The target is an Hpt domain-containing protein from a Chitinophagaceae bacterium.

Target sequence: MMGTLEKLYDLTMVETISGGDMGFITKMVQLFNDTMPKNLTDLQEALKAENWEMVGKHAHKMKSTIDSMGITALKDDIRAIEHGGKNKSNVESIPALVDNVANVLGQCISQLKKDFNL

Starting minibinder sequence: SAQDERDATFDILLLQKFIKHIEVAKKGEVEILQGAMEKLEKIFPDSYSRMVQKLLAEAKTKTAEMVAAFAAQ

Co-folded model of the target and the binder:
Amino acid sequence: MMGTLEKLYDLTMVETISGGDMGFITKMVQLFNDTMPKNLTDLQEALKAENWEMVGKHAHKMKSTIDSMGITALKDDIRAIEHGGKNKSNVESIPALVDNVANVLGQCISQLKKDFNL
Amino acid sequence: SAQDERDATFDILLLQKFIKHIEVAKKGEVEILQGAMEKLEKIFPDSYSRMVQKLLAEAKTKTAEMVAAFAAQ
């Protein structure tokens, strides 16, 4: 059923940039899977501490990689977390946004592991 | 820091590949590359690696040329 569900990632950007070099693409997938869980944990810890500056900084660092991997379901959420943290605005909405980021990233990492035999 | 280096590696590799291999990019792709550059600027604010400084300068020049081409269309 995973094969009939919409993929949460889109590697078109990475494929275009690399000219279809599968060694490079696989390395980028591995880097994503190796680093994003720690970034997410740091974001969650900053949120628990109500450290809004660090919430914004962690979201900013994650945003670039999320965009490059074509995870469009998170495009708006990661930006809302970043801006909300940096500006200390709409902070009451951030816990639900972070929960959604965690859920989608977890599913995305699982899909990448299966698709790239990691 | 080691964490900063790990957090930056994806973006560094992406920008390096872009500089070496891409002559033409779509507007959305340029915007993503600019986001990668913004991330590196925050991680490495002017002081820690001449490699990153050179990478950012080259990527900025190349993307500026592409943005100018979009405006000329």

All structures and effects on binding described here are computed predictions, not laboratory measurements.

## Mutant 1: I32→M

The starting design is the first template. Its I32, in helix 2, rests against target M13, D67 and S68. With methionine there, predicted affinity falls sharply. M32 finds no lasting partner, and binder I22 loses target I17. A compact, branched side chain probably fits this spot better than a long, flexible one.

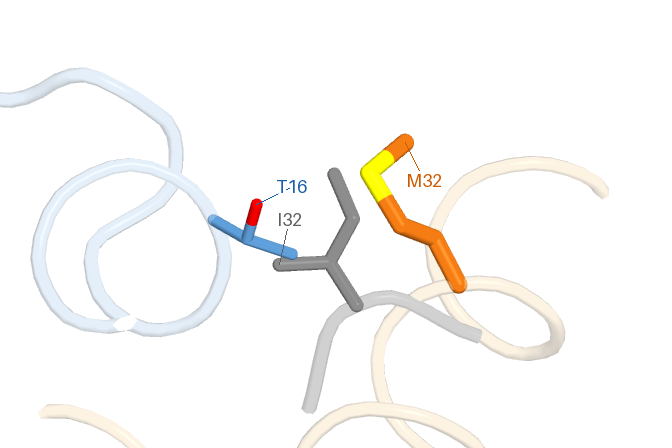
I32→M near target T16, with the old side chain in gray, the new one in orange and the target in blue. In every panel, a dashed line is a polar contact in that particular model; the text goes by what most predictions agree on, which may be fewer bonds.

## Mutant 2: I22→K

Lysine replaces the helix 1 isoleucine that leans on target I17. Computed binding is about the same, and the template stays. K22 makes no stable contact, while target M13 gains binder L14 and loses binder L33. The hydrophobic contact from position 22 appears dispensable.

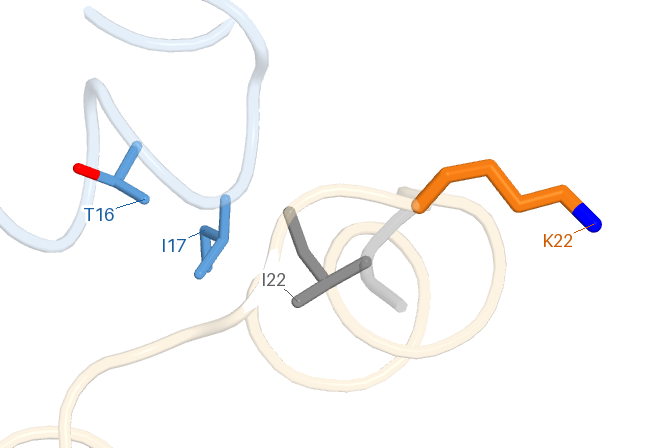
I22→K beside target T16 and I17.

## Mutant 3: K17→F + I22→W

In helix 1, binder K17 lies against target I17, S18 and F24 and forms a salt bridge with D21; binder I22 also touches target I17. The aromatic pair is computed to be strongly unfavorable. F17 keeps only S18 and F24, and W22 has no steady partner. Binder L33 and K39 also lose target I17 and S64, respectively. The missing salt bridge is a plausible cause, though the bulky tryptophan may contribute.

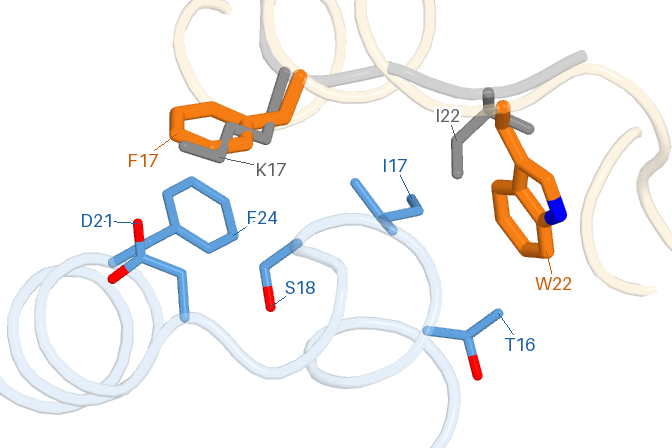
K17→F + I22→W with target T16, I17, S18, D21 and F24.

## Mutant 4: E38→D

Binder E38, in helix 2, only grazes target H60. Shortening it to aspartate leaves predicted affinity essentially unchanged, so the template keeps glutamate. D38 does form a hydrogen bond to H60, but such a bond may gain little over the bonds to water that it replaces.

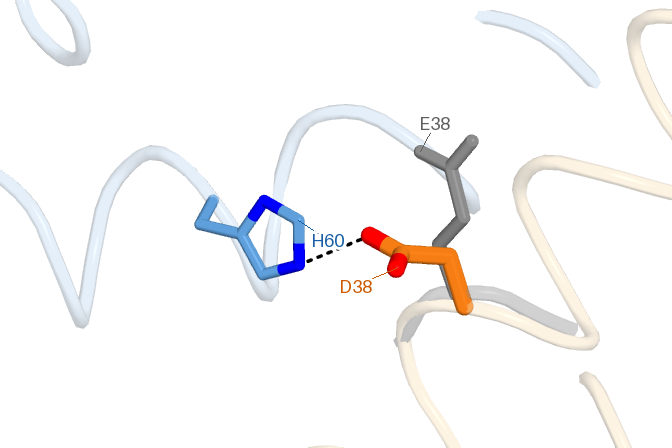
E38→D next to target H60.

## Mutant 5: D7→Y + E29→V

Binder D7, in helix 1, makes a hydrogen bond to target N39 and a salt bridge with K61. Binder E29, in helix 2, touches target M13. Replacing both acids gives a mutant that is far inferior by the score. It cannot be placed reliably on the target, so its contacts are unknown. Losing the charge pair with K61 may matter, but the two substitutions cannot be separated.

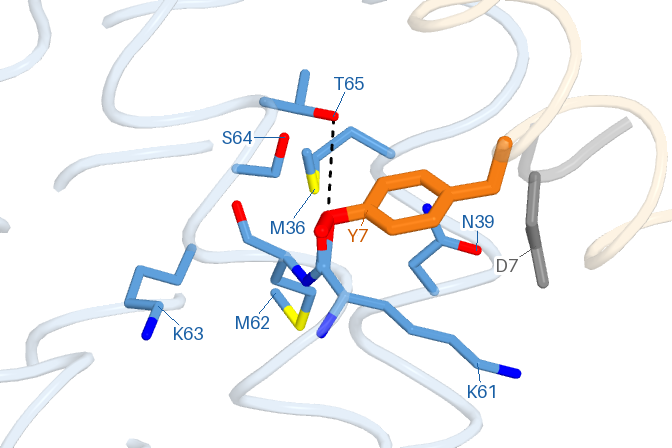
D7→Y with nearby target residues, including N39, K61 and S64.

## Mutant 6: L33→Q + K39→E

Both positions lie in helix 2. Binder L33 contacts target M13 and I17, while binder K39 lies along target K61 and S64 and hydrogen-bonds to T65 and the K61 backbone. Predicted affinity rises, and this mutant becomes the template.

The binder shifts, leaving E39 against target M13 and Q33 just brushing target T16. Binder L14, K17 and H21 gain packing against target V14, D21 and G19, respectively, while binder D7, T9 and K17 lose target N39, L31 and I17. Removing a positive charge beside target K61 may let the helices settle better, although neither substitution can take the credit alone.

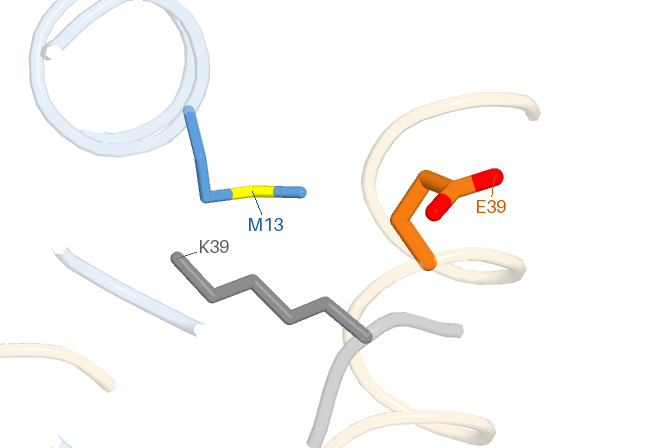
K39→E beside target M13.

## Mutant 7: L13→Q + L14→Y

These helix 1 leucines both touch target M28, and L14 also reaches target V14, I17 and F24. Computed binding goes down steeply when they become glutamine and tyrosine. No dependable binding arrangement emerges. L14 has the more extensive hydrophobic surroundings, so a larger ring with a polar hydroxyl there is the likelier problem.

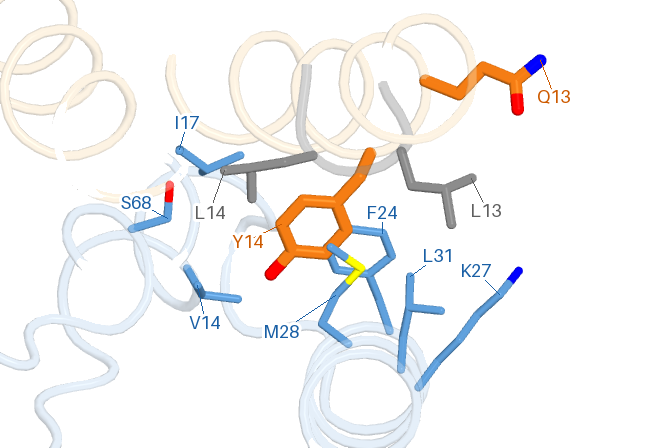
L13→Q + L14→Y laid onto the template's pose, near target V14, I17, F24 and M28.

## Mutant 8: F10→T + L13→P

Binder F10, in helix 1, nestles among target M28, L31, T65, S68 and M69, and binder L13 shares M28. This pair of substitutions is computed to be highly unfavorable, and the binder's placement becomes uncertain. Threonine probably cannot fill the space left by the ring, and proline tends to break a helix; either could be enough.

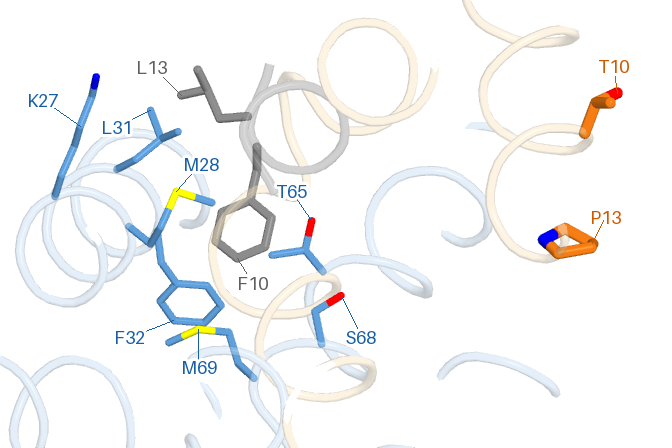
F10→T + L13→P laid onto the template's pose, near target M28, L31, T65, S68 and M69.

## Mutant 9: F10→N

Here binder F10 alone changes, placing a small amide where the ring meets target M28, L31 and their neighbors. Predicted affinity falls a long way. The binder adopts a different pose in which N10 has no persistent contact. This single substitution suggests that a large hydrophobic group at position 10 anchors the interface.

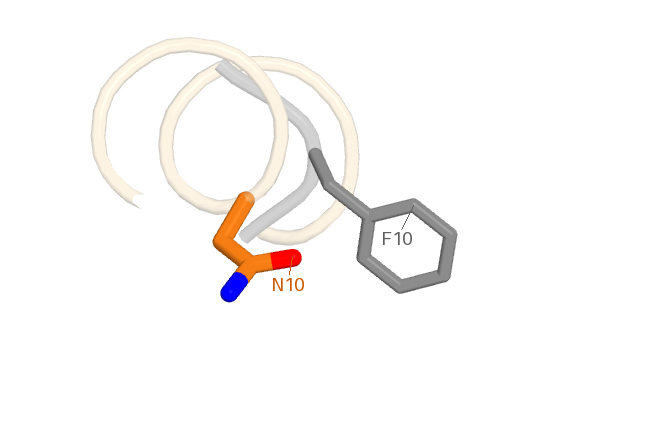
F10→N, with no target residue close enough to be drawn.

## Mutant 10: I43→S

In the template, I43 of helix 2 sits against target M13, S64 and D67. The serine mutant is markedly inferior by the score and yields no trustworthy complex. Small, polar serine probably removes packing that seats helix 2, and it may also weaken the helix itself.

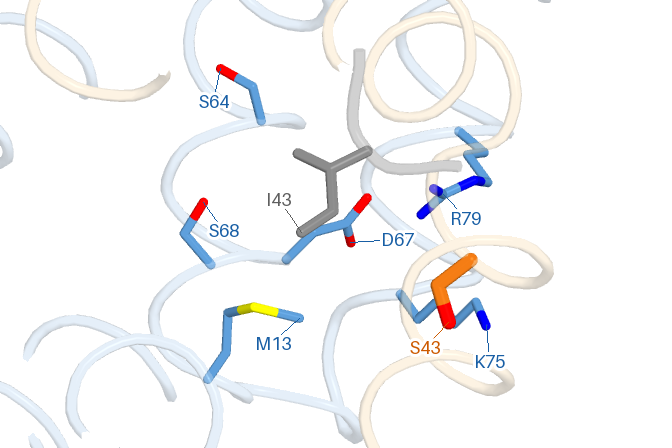
I43→S laid onto the template's pose, near target M13, S64, D67 and S68.

## Mutant 11: Y48→H

Binder Y48, in a loop, lies against target H60 and K61. With histidine in its place, computed binding goes up, and the substitution joins the template. H48 touches only H60. Elsewhere, binder Q33 now packs against target T16 and hydrogen-bonds to its backbone, while binder L40 loses target I17. A smaller polar residue may suit this edge of the site and allow helix 2 to adjust.

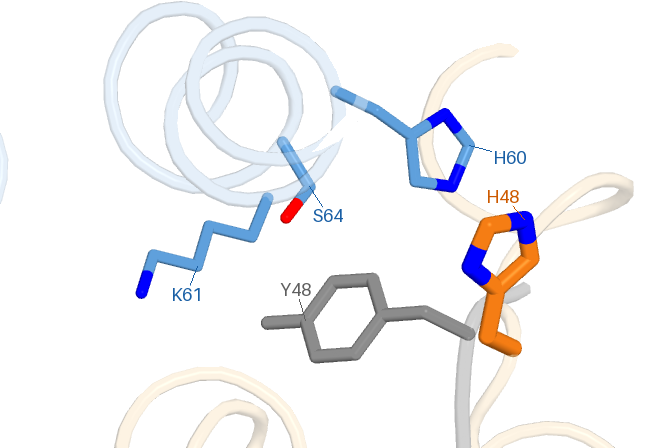
Y48→H with target H60, K61 and S64.

## Mutant 12: T9→V + F18→E

In helix 1, T9 skims target L31 and F18 rests on target I17. Changing them to valine and glutamate is computed to be very unfavorable. With no reliable pose, there are no new contacts to interpret. A charge against nonpolar I17 is a likely cost, though valine's part is unresolved.

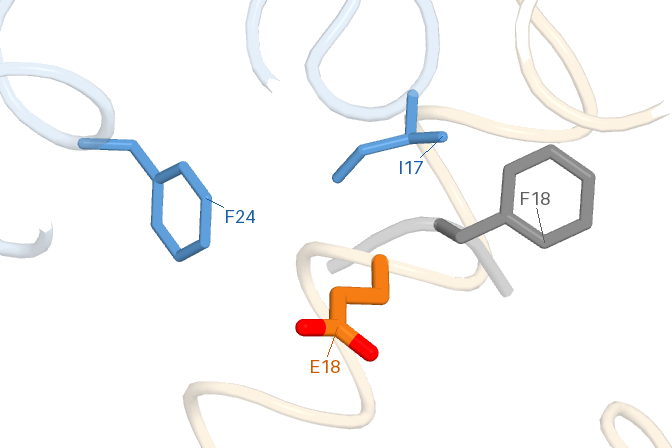
F18→E laid onto the template's pose, near target I17 and F24.

## Mutant 13: F18→L + F44→W

Binder F18 contacts target I17, and binder F44, in helix 2, contacts target S64. Shrinking the first and enlarging the second makes predicted affinity fall sharply. Yet both new residues keep those partners. Binder Q33 loses its packing against target T16, and binder H21 gains a hydrogen bond to the target I17 backbone. These modest changes do not explain so large a loss.

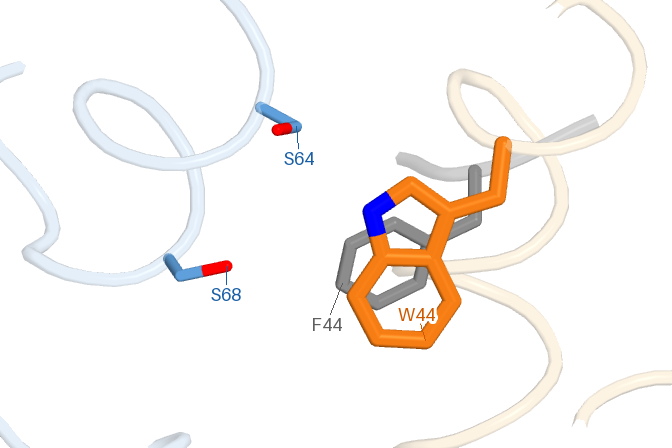
F44→W beside target S64 and S68.

## Mutant 14: A36→M + D46→E

Binder A36, in helix 2, is only just within reach of target M13, T16 and I17. Binder D46, in the loop, packs against target H60, makes a backbone hydrogen bond with it, and forms a salt bridge with K63 close to the like-charged E82. The mutant is level with the template by the score and is not carried forward.

M36 packs against all three neighbors, and E46 keeps the polar interactions but loses the H60 packing. Binder I43 gains target M13, whereas binder H21, Q33 and E39 lose packing with target S18, T16 and M13, respectively. The gains and losses may cancel.

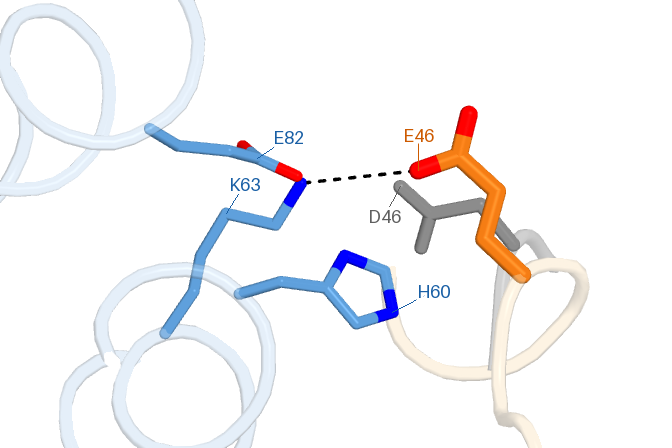
D46→E with target H60, K63 and E82.

## Mutant 15: H48→Q

Glutamine replaces the binder's loop histidine, which rests on target H60. Computed binding hardly moves, and H48 stays. Q48 makes only glancing contact with H60, suggesting that histidine's advantage over tyrosine comes from smaller size or greater polarity more than from a specific ring contact.

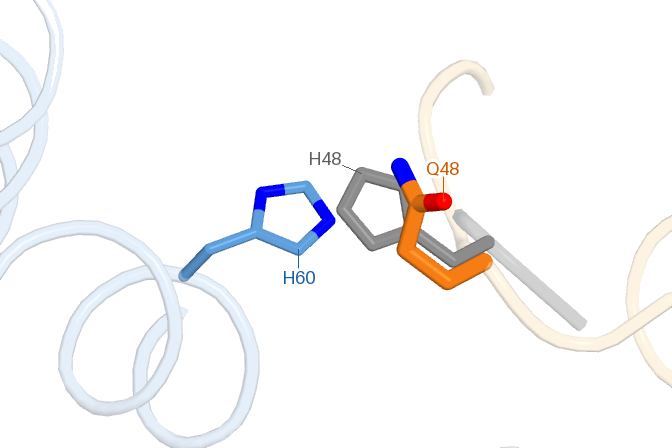
H48→Q next to target H60.

## Mutant 16: E39→R + H48→F

Binder E39 touches target M13, and binder H48 touches target H60. With arginine and phenylalanine at these positions, predicted affinity falls heavily, and no well-defined complex results. The pair restores a positive charge at 39 and a larger, less polar ring at 48. Both features were removed in earlier improvements, so either may be responsible.

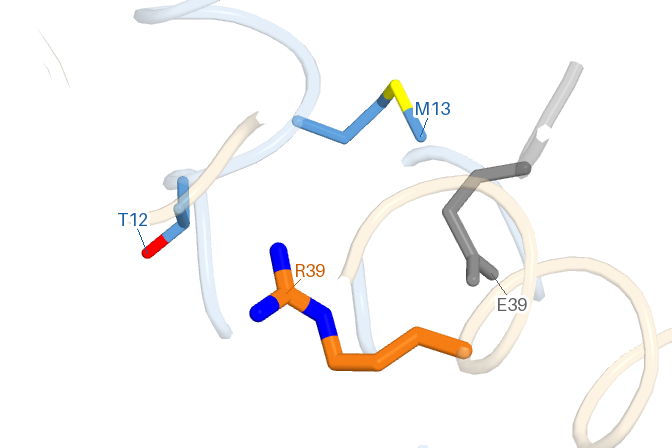
E39→R laid onto the template's pose, near target T12 and M13.

## Mutant 17: H21→R + Q33→L

Binder H21, in helix 1, lies over target S18 and G19, while binder Q33 packs against target T16 and bonds to its backbone. The substitutions are computed to be neutral together, leaving the template as it is. L33 scarcely reaches T16, but R21 now bonds to that backbone and touches target I17 and G19. Binder L40 also regains I17. Arginine may be compensating for the lost glutamine bond.

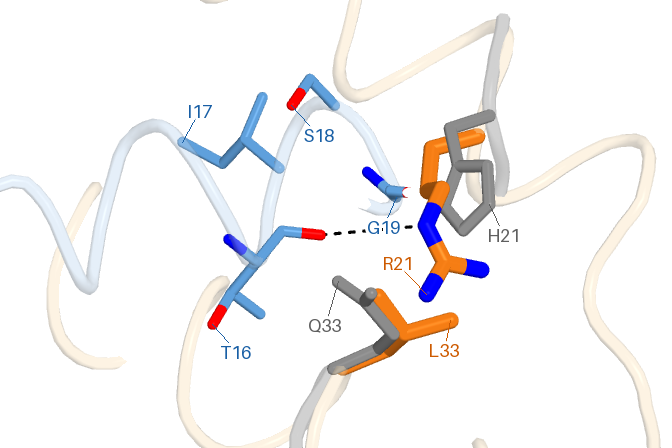
H21→R + Q33→L with target T16, I17, S18 and G19.

## Mutant 18: L13→Q + I32→V

Binder L13 contacts target M28, and binder I32 now rests on target T16. Predicted affinity holds steady after the double change, which is not adopted. Q13 and V32 each keep the same partner, and valine preserves isoleucine's branched shape. Tolerance of Q13 here points to L14→Y as the probable main fault in mutant 7.

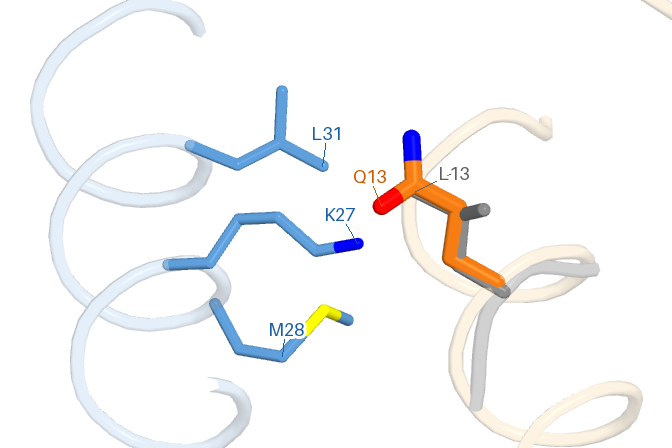
L13→Q with target K27, M28 and L31.

## Mutant 19: F10→L + F18→L

Leucines replace two helix 1 rings: F10, which contacts target M28, L31, T65 and M69, and F18, which contacts target I17. Computed binding goes down, though less drastically than in the other losses. L10 keeps M28 and L31 and adds target F32, but no longer reaches T65 or M69; L18 keeps I17.

Binder Q33 loses target T16, binder H21 trades target S18 for a bond to the I17 backbone, and binder L40 and I43 gain target I17 and M13, respectively. Leucine may only partly replace the anchor at 10, but F18→L, also present in mutant 13, could share the blame.

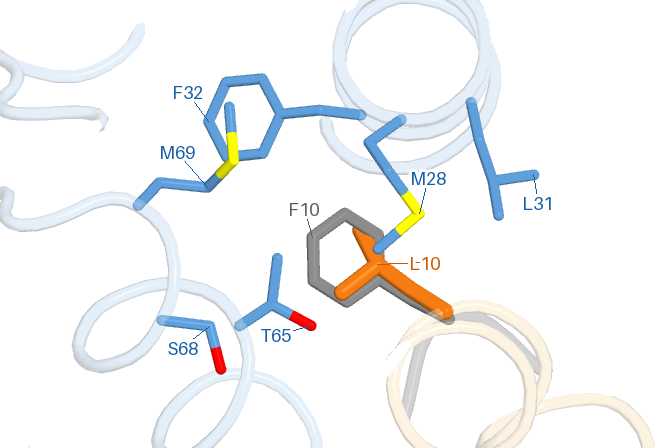
F10→L among target M28, L31, F32, T65, S68 and M69.

## The final design and what the target wants

The best design is mutant 11, which carries L33→Q + K39→E + Y48→H. It is far superior to the start by the score, and its interface is predicted with confidence.

Final sequence: SAQDERDATFDILLLQKFIKHIEVAKKGEVEIQQGAMEELEKIFPDSHSRMVQKLLAEAKTKTAEMVAAFAAQ

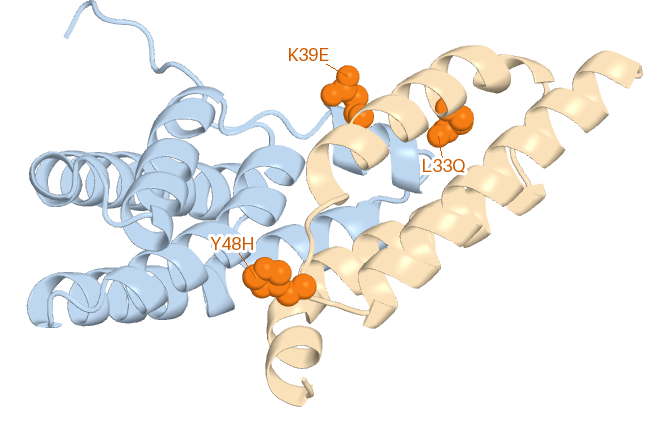
The final complex, with the target in pale blue, the binder in pale orange and the side chains changed from the start as orange spheres.

The predictions favor a hydrophobic face on binder helix 1. F10 spans target M28, L31, T65 and M69; L14 fits among target V14, I17, F24 and M28; and F18 covers target I17. Of these, only F10 is tested alone. Polar binder residues flank this face: D7 pairs with target K61, K17 pairs with target D21, and D11 hydrogen-bonds to target S64.

On binder helix 2, the predictions favor keeping hydrophobic I43 and F44 against target S64, a branched isoleucine or valine at 32, and the Q33 and E39 combination beside target T16 and M13. In the binder's loop, an acid at 46 pairs with target K63, and histidine or glutamine at 48 suits the edge near target H60. Binder positions 13, 21, 22, 33, 36 and 38 accept some changes, but extra contacts alone do not ensure higher predicted affinity.

The clearest things to avoid are small polar residues at binder positions 10 and 43, and methionine at 32, at least in the starting pose. With less certainty, the paired substitutions also argue against proline in helix 1, added bulk at 14 or 44, a charge at 18, a positive residue at 39, and removing either helix 1 salt bridge.